# Nanobody substitutions against a bacterial DUF465 domain-containing protein

## The starting design

The starting design was a nanobody, a single antibody domain with three binding loops (CDR1, CDR2 and CDR3). It had no reliably modelled position on its target, a bacterial DUF465 domain-containing protein.

Target sequence: MLGENHSIHHEFPDFHQKIDALVDADPTFKALVLEHDKLDKQIRGLEMRESPISDPEMERLKQERIRLKDTIYHRLG

Starting nanobody: QVQLVESGGGLVQVGGSLRLSCVVSGSIFGLGIMGWYRQAPGKRREMVADILVTGSAVYAGSVKGRFTISRDNAKKTSYLQMNNVKPEDTGVYYCRLEGYSDYWGQGTQVTVSS

Co-folded model of the target and the binder:
Amino acid sequence: MLGENHSIHHEFPDFHQKIDALVDADPTFKALVLEHDKLDKQIRGLEMRESPISDPEMERLKQERIRLKDTIYHRLG
Amino acid sequence: QVQLVESGGGLVQVGGSLRLSCVVSGSIFGLGIMGWYRQAPGKRREMVADILVTGSAVYAGSVKGRFTISRDNAKKTSYLQMNNVKPEDTGVYYCRLEGYSDYWGQGTQVTVSS
């Protein structure tokens, strides 16, 4: 079972306190983190199993994850 | 050069509906948050709605259930459907694109009259 907000905490180890504070105070930030971690879990699940998903579709998902991460970082900085 | 152009503002009767549009132009595409903010006379600019690239939407409490934000990533456009408008919805509405950088439109006036 994955812990809450664990993937974003791994990506930004220097920002744990600010991440927790923004999740509590900023509903858009909370939505960003939830969507990022959900997508990250989806990508990891697809990589661990033989999936009918095509290589271009996997790349699209990975690009969306990067865009969410960049937006999260923008709000942290 | 990135530009955000709002349209659809104007005069609307209390209880009526209005649809705002925001088109993003330039070389920046498919980015993080598209949002709508508003500023009433004598007040600070406040968030109305944000929509993530995934389609998830977040609303200010004062508009939840009345306004709907949507986006068309292929057209680089966000929409704000304003239903059951109230006098307190009067103000200048700004669209925002937030991601790698932060961009704002020029604003469009919405005036709610009885």

All structures and effects on binding here were computed predictions, not measurements. Each design was built on the best one so far, called the reference, and compared with it. Substitutions are always in the nanobody, and numbering is sequential along each chain, not by an antibody scheme.

## p.Glu98Pro

Proline in place of Glu98 in CDR3 lowered predicted affinity. It removed a negative charge and constrained the backbone, but neither version had a dependable placement, so no contact explained the loss.

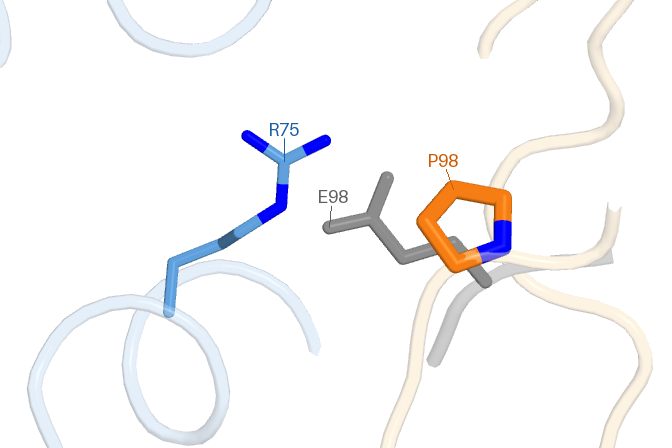
The p.Glu98Pro site near target Arg75, with the old binder overlaid on the new pose, the old side chain gray, the new one orange and target residues blue. In every panel, a dashed line is a polar contact in that particular model; only those that persist from model to model count as bonds in the text.

## p.Ile33Leu/p.Asp50Lys

Predicted affinity fell when CDR1 Ile33 became leucine and CDR2 Asp50 became lysine. One substitution reshaped a hydrophobic side chain and the other reversed a charge. The binding mode stayed uncertain, and their effects could not be separated.

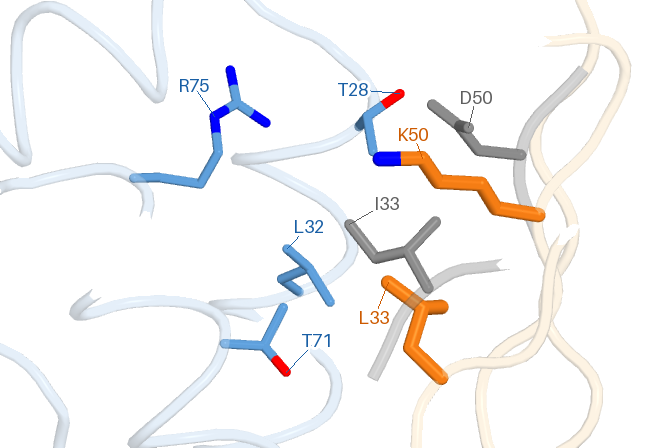
The p.Ile33Leu/p.Asp50Lys sites with target Thr28, Leu32, Thr71 and Arg75.

## p.Arg96Pro

Replacing Arg96, at the base of CDR3, with proline gave lower predicted affinity. Proline lacks a backbone hydrogen-bond donor and may have disturbed the strand leading into the loop, though no reliable contacts supported that inference.

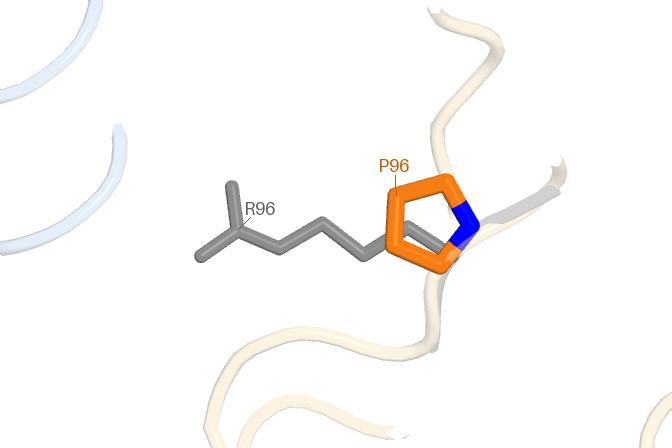
An overlay at p.Arg96Pro, with no target residue close enough to draw.

## p.Leu52His/p.Asp102Lys

This design put histidine at CDR2 position 52 and lysine at CDR3 position 102, and predicted affinity dropped. It combined a more polar ring with a charge reversal. The interface remained undefined, and neither substitution could be singled out.

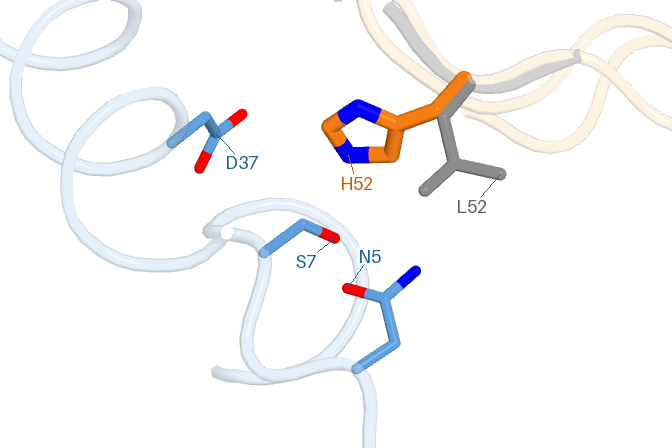
An overlay at p.Leu52His with target Asn5, Ser7 and Asp37.

## p.Asp50His/p.Tyr100Phe

Histidine for CDR2 Asp50, together with phenylalanine for CDR3 Tyr100, reduced predicted affinity. The nanobody lost a carboxylate and a hydroxyl, but whether either had touched the target was unknown.

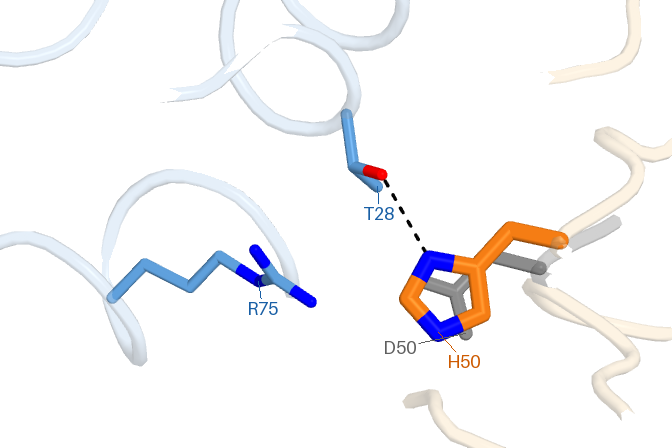
The p.Asp50His site with target Thr28 and Arg75.

## p.Ser56Leu

With leucine replacing Ser56 in CDR2, predicted affinity was lower. A small polar side chain became a larger hydrophobic one, and the added surface did not settle the nanobody onto any site.

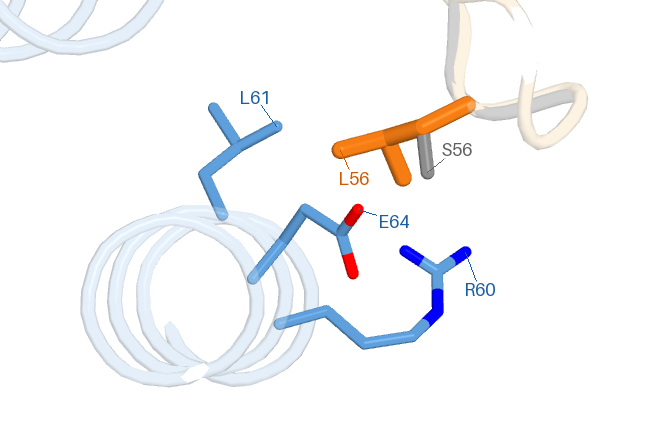
An overlay at p.Ser56Leu with target Arg60, Leu61 and Glu64.

## p.Leu52Ser

Changing CDR2 Leu52 to serine lowered predicted affinity. Most of the hydrophobic side chain was gone, although the uncertain placement revealed no partner it might have lost.

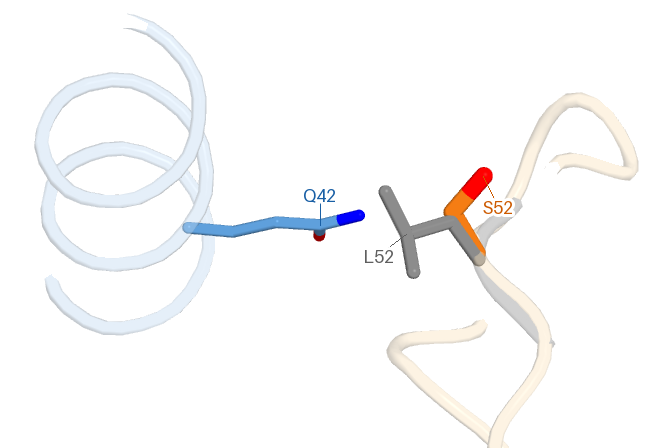
An overlay at p.Leu52Ser with target Gln42.

## p.Ser101Asp

Aspartate at CDR3 position 101 also brought predicted affinity down. It added a negative charge beside the nanobody's own Asp102. No trustworthy contacts were available to explain the result.

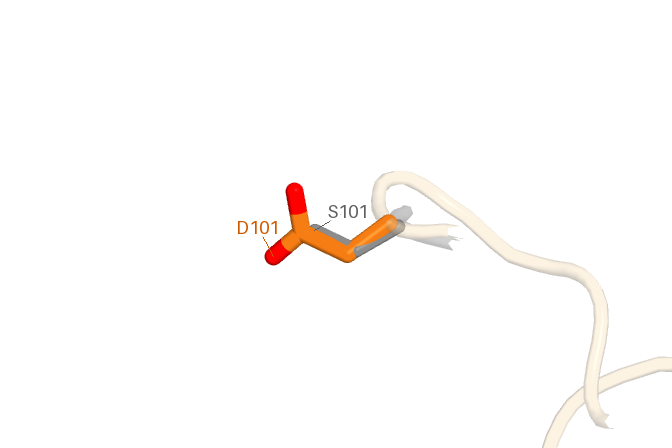
An overlay at p.Ser101Asp, with no target residue within drawing range.

## p.Leu52Met

Predicted affinity declined when methionine replaced Leu52. Methionine is hydrophobic too, but unbranched and more flexible, so hydrophobicity alone seemed insufficient here. The pose remained unresolved.

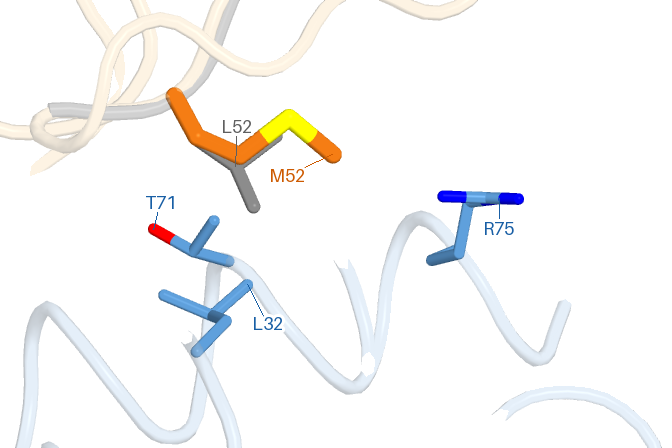
An overlay at p.Leu52Met with target Leu32, Thr71 and Arg75.

## p.Leu52Ile

Isoleucine at position 52 gave lower predicted affinity than leucine. The two are isomers, with isoleucine branching closer to the backbone. That suggested a sensitivity to shape, though no dependable interface showed why.

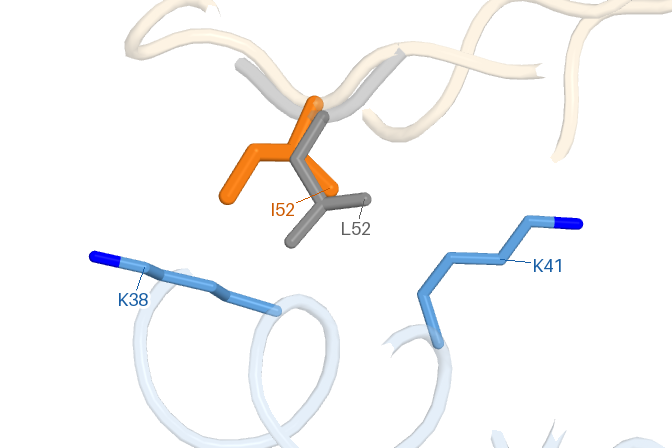
An overlay at p.Leu52Ile with target Lys38 and Lys41.

## p.Ile33Leu/p.Glu98Ala

Pairing leucine at CDR1 position 33 with alanine at CDR3 position 98 decreased predicted affinity. Alanine, like proline earlier, removed the charge of Glu98. With a second substitution present and no settled pose, the cause stayed open.

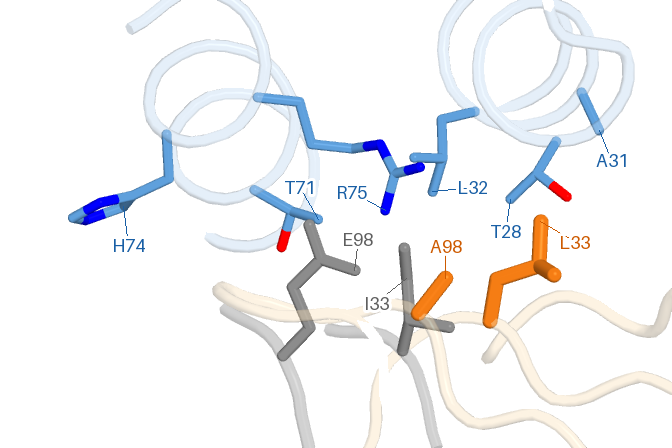
The p.Ile33Leu/p.Glu98Ala sites with target Thr28, Ala31, Leu32, Thr71, His74 and Arg75.

## p.Asp50Glu

Lengthening CDR2 Asp50 to glutamate lowered predicted affinity. The charge was kept but moved outward by one methylene group. Side-chain length may therefore have mattered, though the contacts were too uncertain to tell.

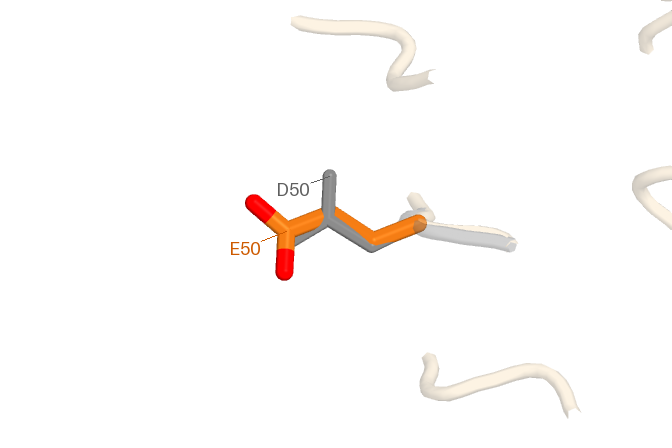
An overlay at p.Asp50Glu, with no target residue near enough to show.

## p.Leu52Val

Valine in place of Leu52 reduced predicted affinity, again without a reliable placement. Since serine, methionine and isoleucine had also fallen short, leucine's particular size and branching appeared to be preferred.

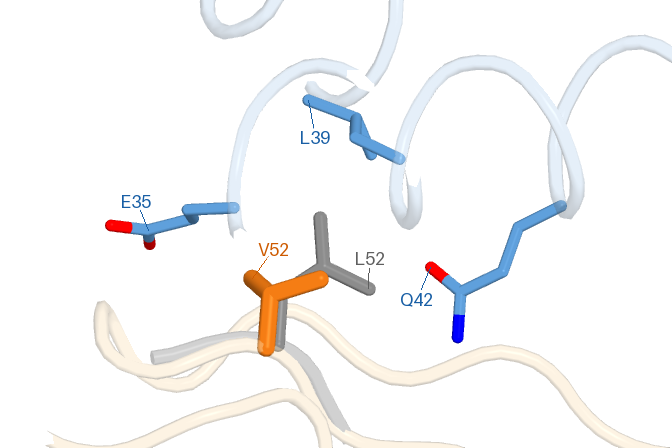
An overlay at p.Leu52Val with target Glu35, Leu39 and Gln42.

## p.Thr54Tyr

Substituting tyrosine for CDR2 Thr54 left predicted affinity about the same. A much larger side chain that still carried a hydroxyl was tolerated, but the binding mode remained undefined. The substitution was not kept.

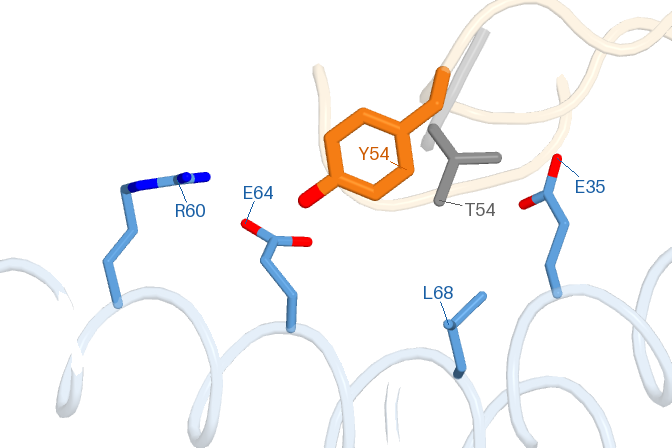
The p.Thr54Tyr site with target Glu35, Arg60, Glu64 and Leu68.

## p.Gly32Ser/p.Ile33Asn

Serine for Gly32 and asparagine for Ile33, neighbours in CDR1, produced lower predicted affinity. The loop gave up a flexible glycine and a hydrophobic side chain together, and no credible pose showed which mattered. The starting design remained the reference.

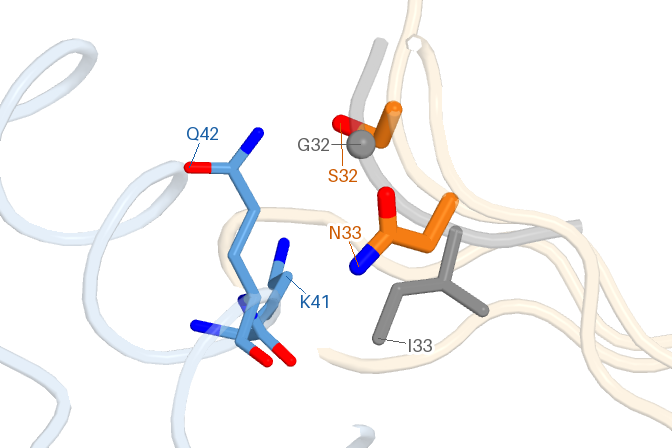
An overlay at p.Gly32Ser/p.Ile33Asn with target Lys41 and Gln42.

## p.Ser56His/p.Asp102Glu

With histidine at CDR2 position 56 and glutamate at CDR3 position 102, predicted affinity was far higher. The nanobody, previously without a defined position, now sat on a helical surface of the target. His56 lay against target Glu35, and Glu102 rested against target His74.

Both new side chains reach farther than the old ones, and each placed a histidine next to a glutamate. Reach combined with compatible polarity may have anchored the two loops, although the modelled contacts were packing rather than hydrogen bonds or salt bridges. That would fit the earlier loss with leucine at position 56, which added bulk without polarity. Neither substitution was tested alone, so the gain belonged to the pair. Both were carried forward in the new reference.

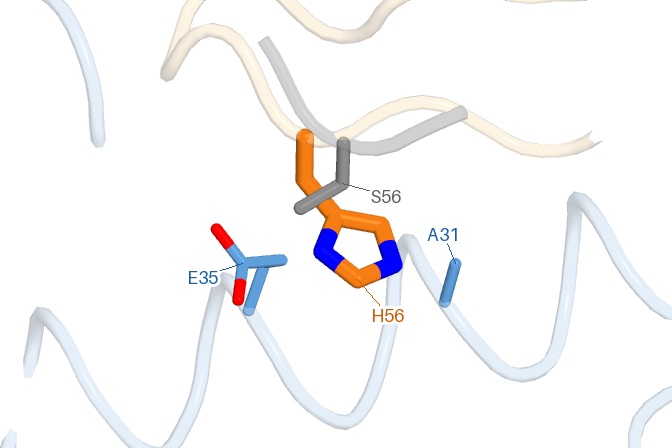
The p.Ser56His site with target Ala31 and Glu35.

## p.Tyr100Arg

Arginine in place of CDR3 Tyr100 raised predicted affinity. The tyrosine had only grazed target Asp70 and His74, whereas the arginine lay against Asp70 and formed a salt bridge with it. The gain probably came from exchanging marginal contacts for a charge pair, which tyrosine and phenylalanine cannot form. This design became the reference.

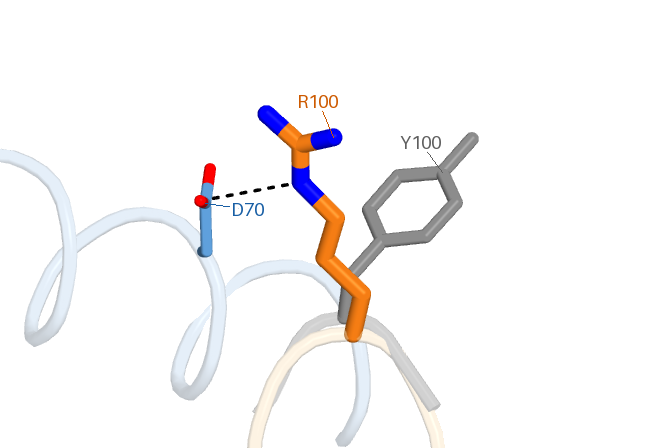
The p.Tyr100Arg site with target Asp70.

## p.Ile33Leu

Leucine for CDR1 Ile33, this time as a single substitution, gave higher predicted affinity. Isoleucine had contacted target Leu32 and Thr71. Leucine kept Thr71 and exchanged Leu32 for Thr28, so moving the branch point outward may have improved the fit against the two threonines, each of which offers a methyl group.

The substitution was kept. It had appeared earlier in two designs with lower predicted affinity, but each carried another substitution and was built on the starting nanobody. A loss for a pair did not establish that both members were unfavorable.

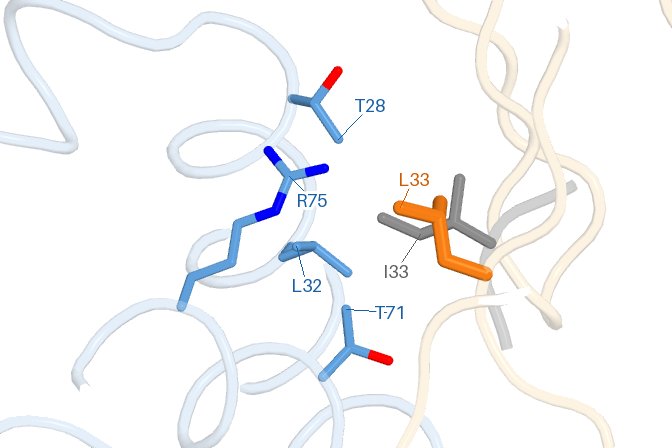
The p.Ile33Leu site with target Thr28, Leu32, Thr71 and Arg75.

## The resulting nanobody

The best design overall was p.Ile33Leu/p.Ser56His/p.Tyr100Arg/p.Asp102Glu. Its predicted affinity was far higher than that of the start, and its interface was modelled with confidence.

Final nanobody: QVQLVESGGGLVQVGGSLRLSCVVSGSIFGLGLMGWYRQAPGKRREMVADILVTGHAVYAGSVKGRFTISRDNAKKTSYLQMNNVKPEDTGVYYCRLEGRSEYWGQGTQVTVSS

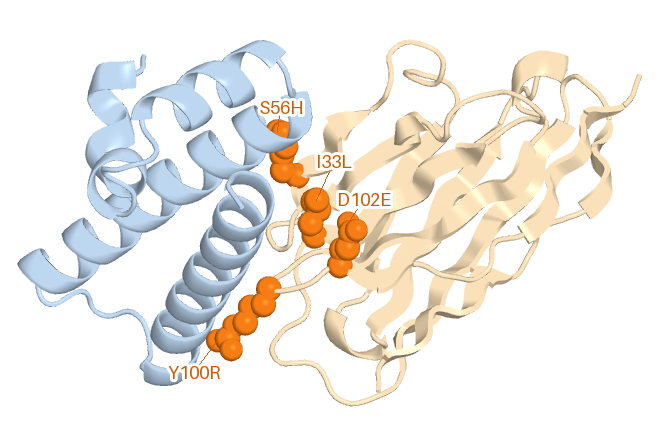
The whole final complex, with the target pale blue, the binder pale orange and the side chains that differ from the start as orange spheres.

## What the predictions favored for this target

The predictions favored hydrophobic side chains over the target's helical surface, with polar partners for the charged residues beside them. Nanobody Leu33 covered target Thr28 and Thr71, while Leu52 sat against target Ala31, Leu32, Glu35 and Leu68. Nanobody Val53 met target Glu64, Arg67 and Leu68, and Val58 met target Pro27 and Thr28, though neither valine was varied.

Among the polar CDR2 residues, Asp50 hydrogen-bonded to target Thr28, while Thr54 hydrogen-bonded to target Glu35 and His56 lay against it. In CDR3, Glu98 formed a salt bridge with target Arg75, a hydrogen bond to target His74 and a backbone hydrogen bond to target Thr71. Nanobody Arg100 paired with target Asp70, and Glu102 contacted target His74. Like charges remained close between nanobody Arg96 and target Arg75, and between nanobody Arg100 and target Arg67, but no design showed that relieving either would help.

The predictions argued against replacing Leu52, lengthening Asp50, or introducing proline at 96 or 98, leucine at 56 or aspartate at 101. Those comparisons were made before the nanobody had a defined pose, so they were weaker guides to the final interface. Overall, the predictions favored leucine at 33 and 52, a short acid at 50, glutamate at 98, arginine at 100, and histidine at 56 together with glutamate at 102.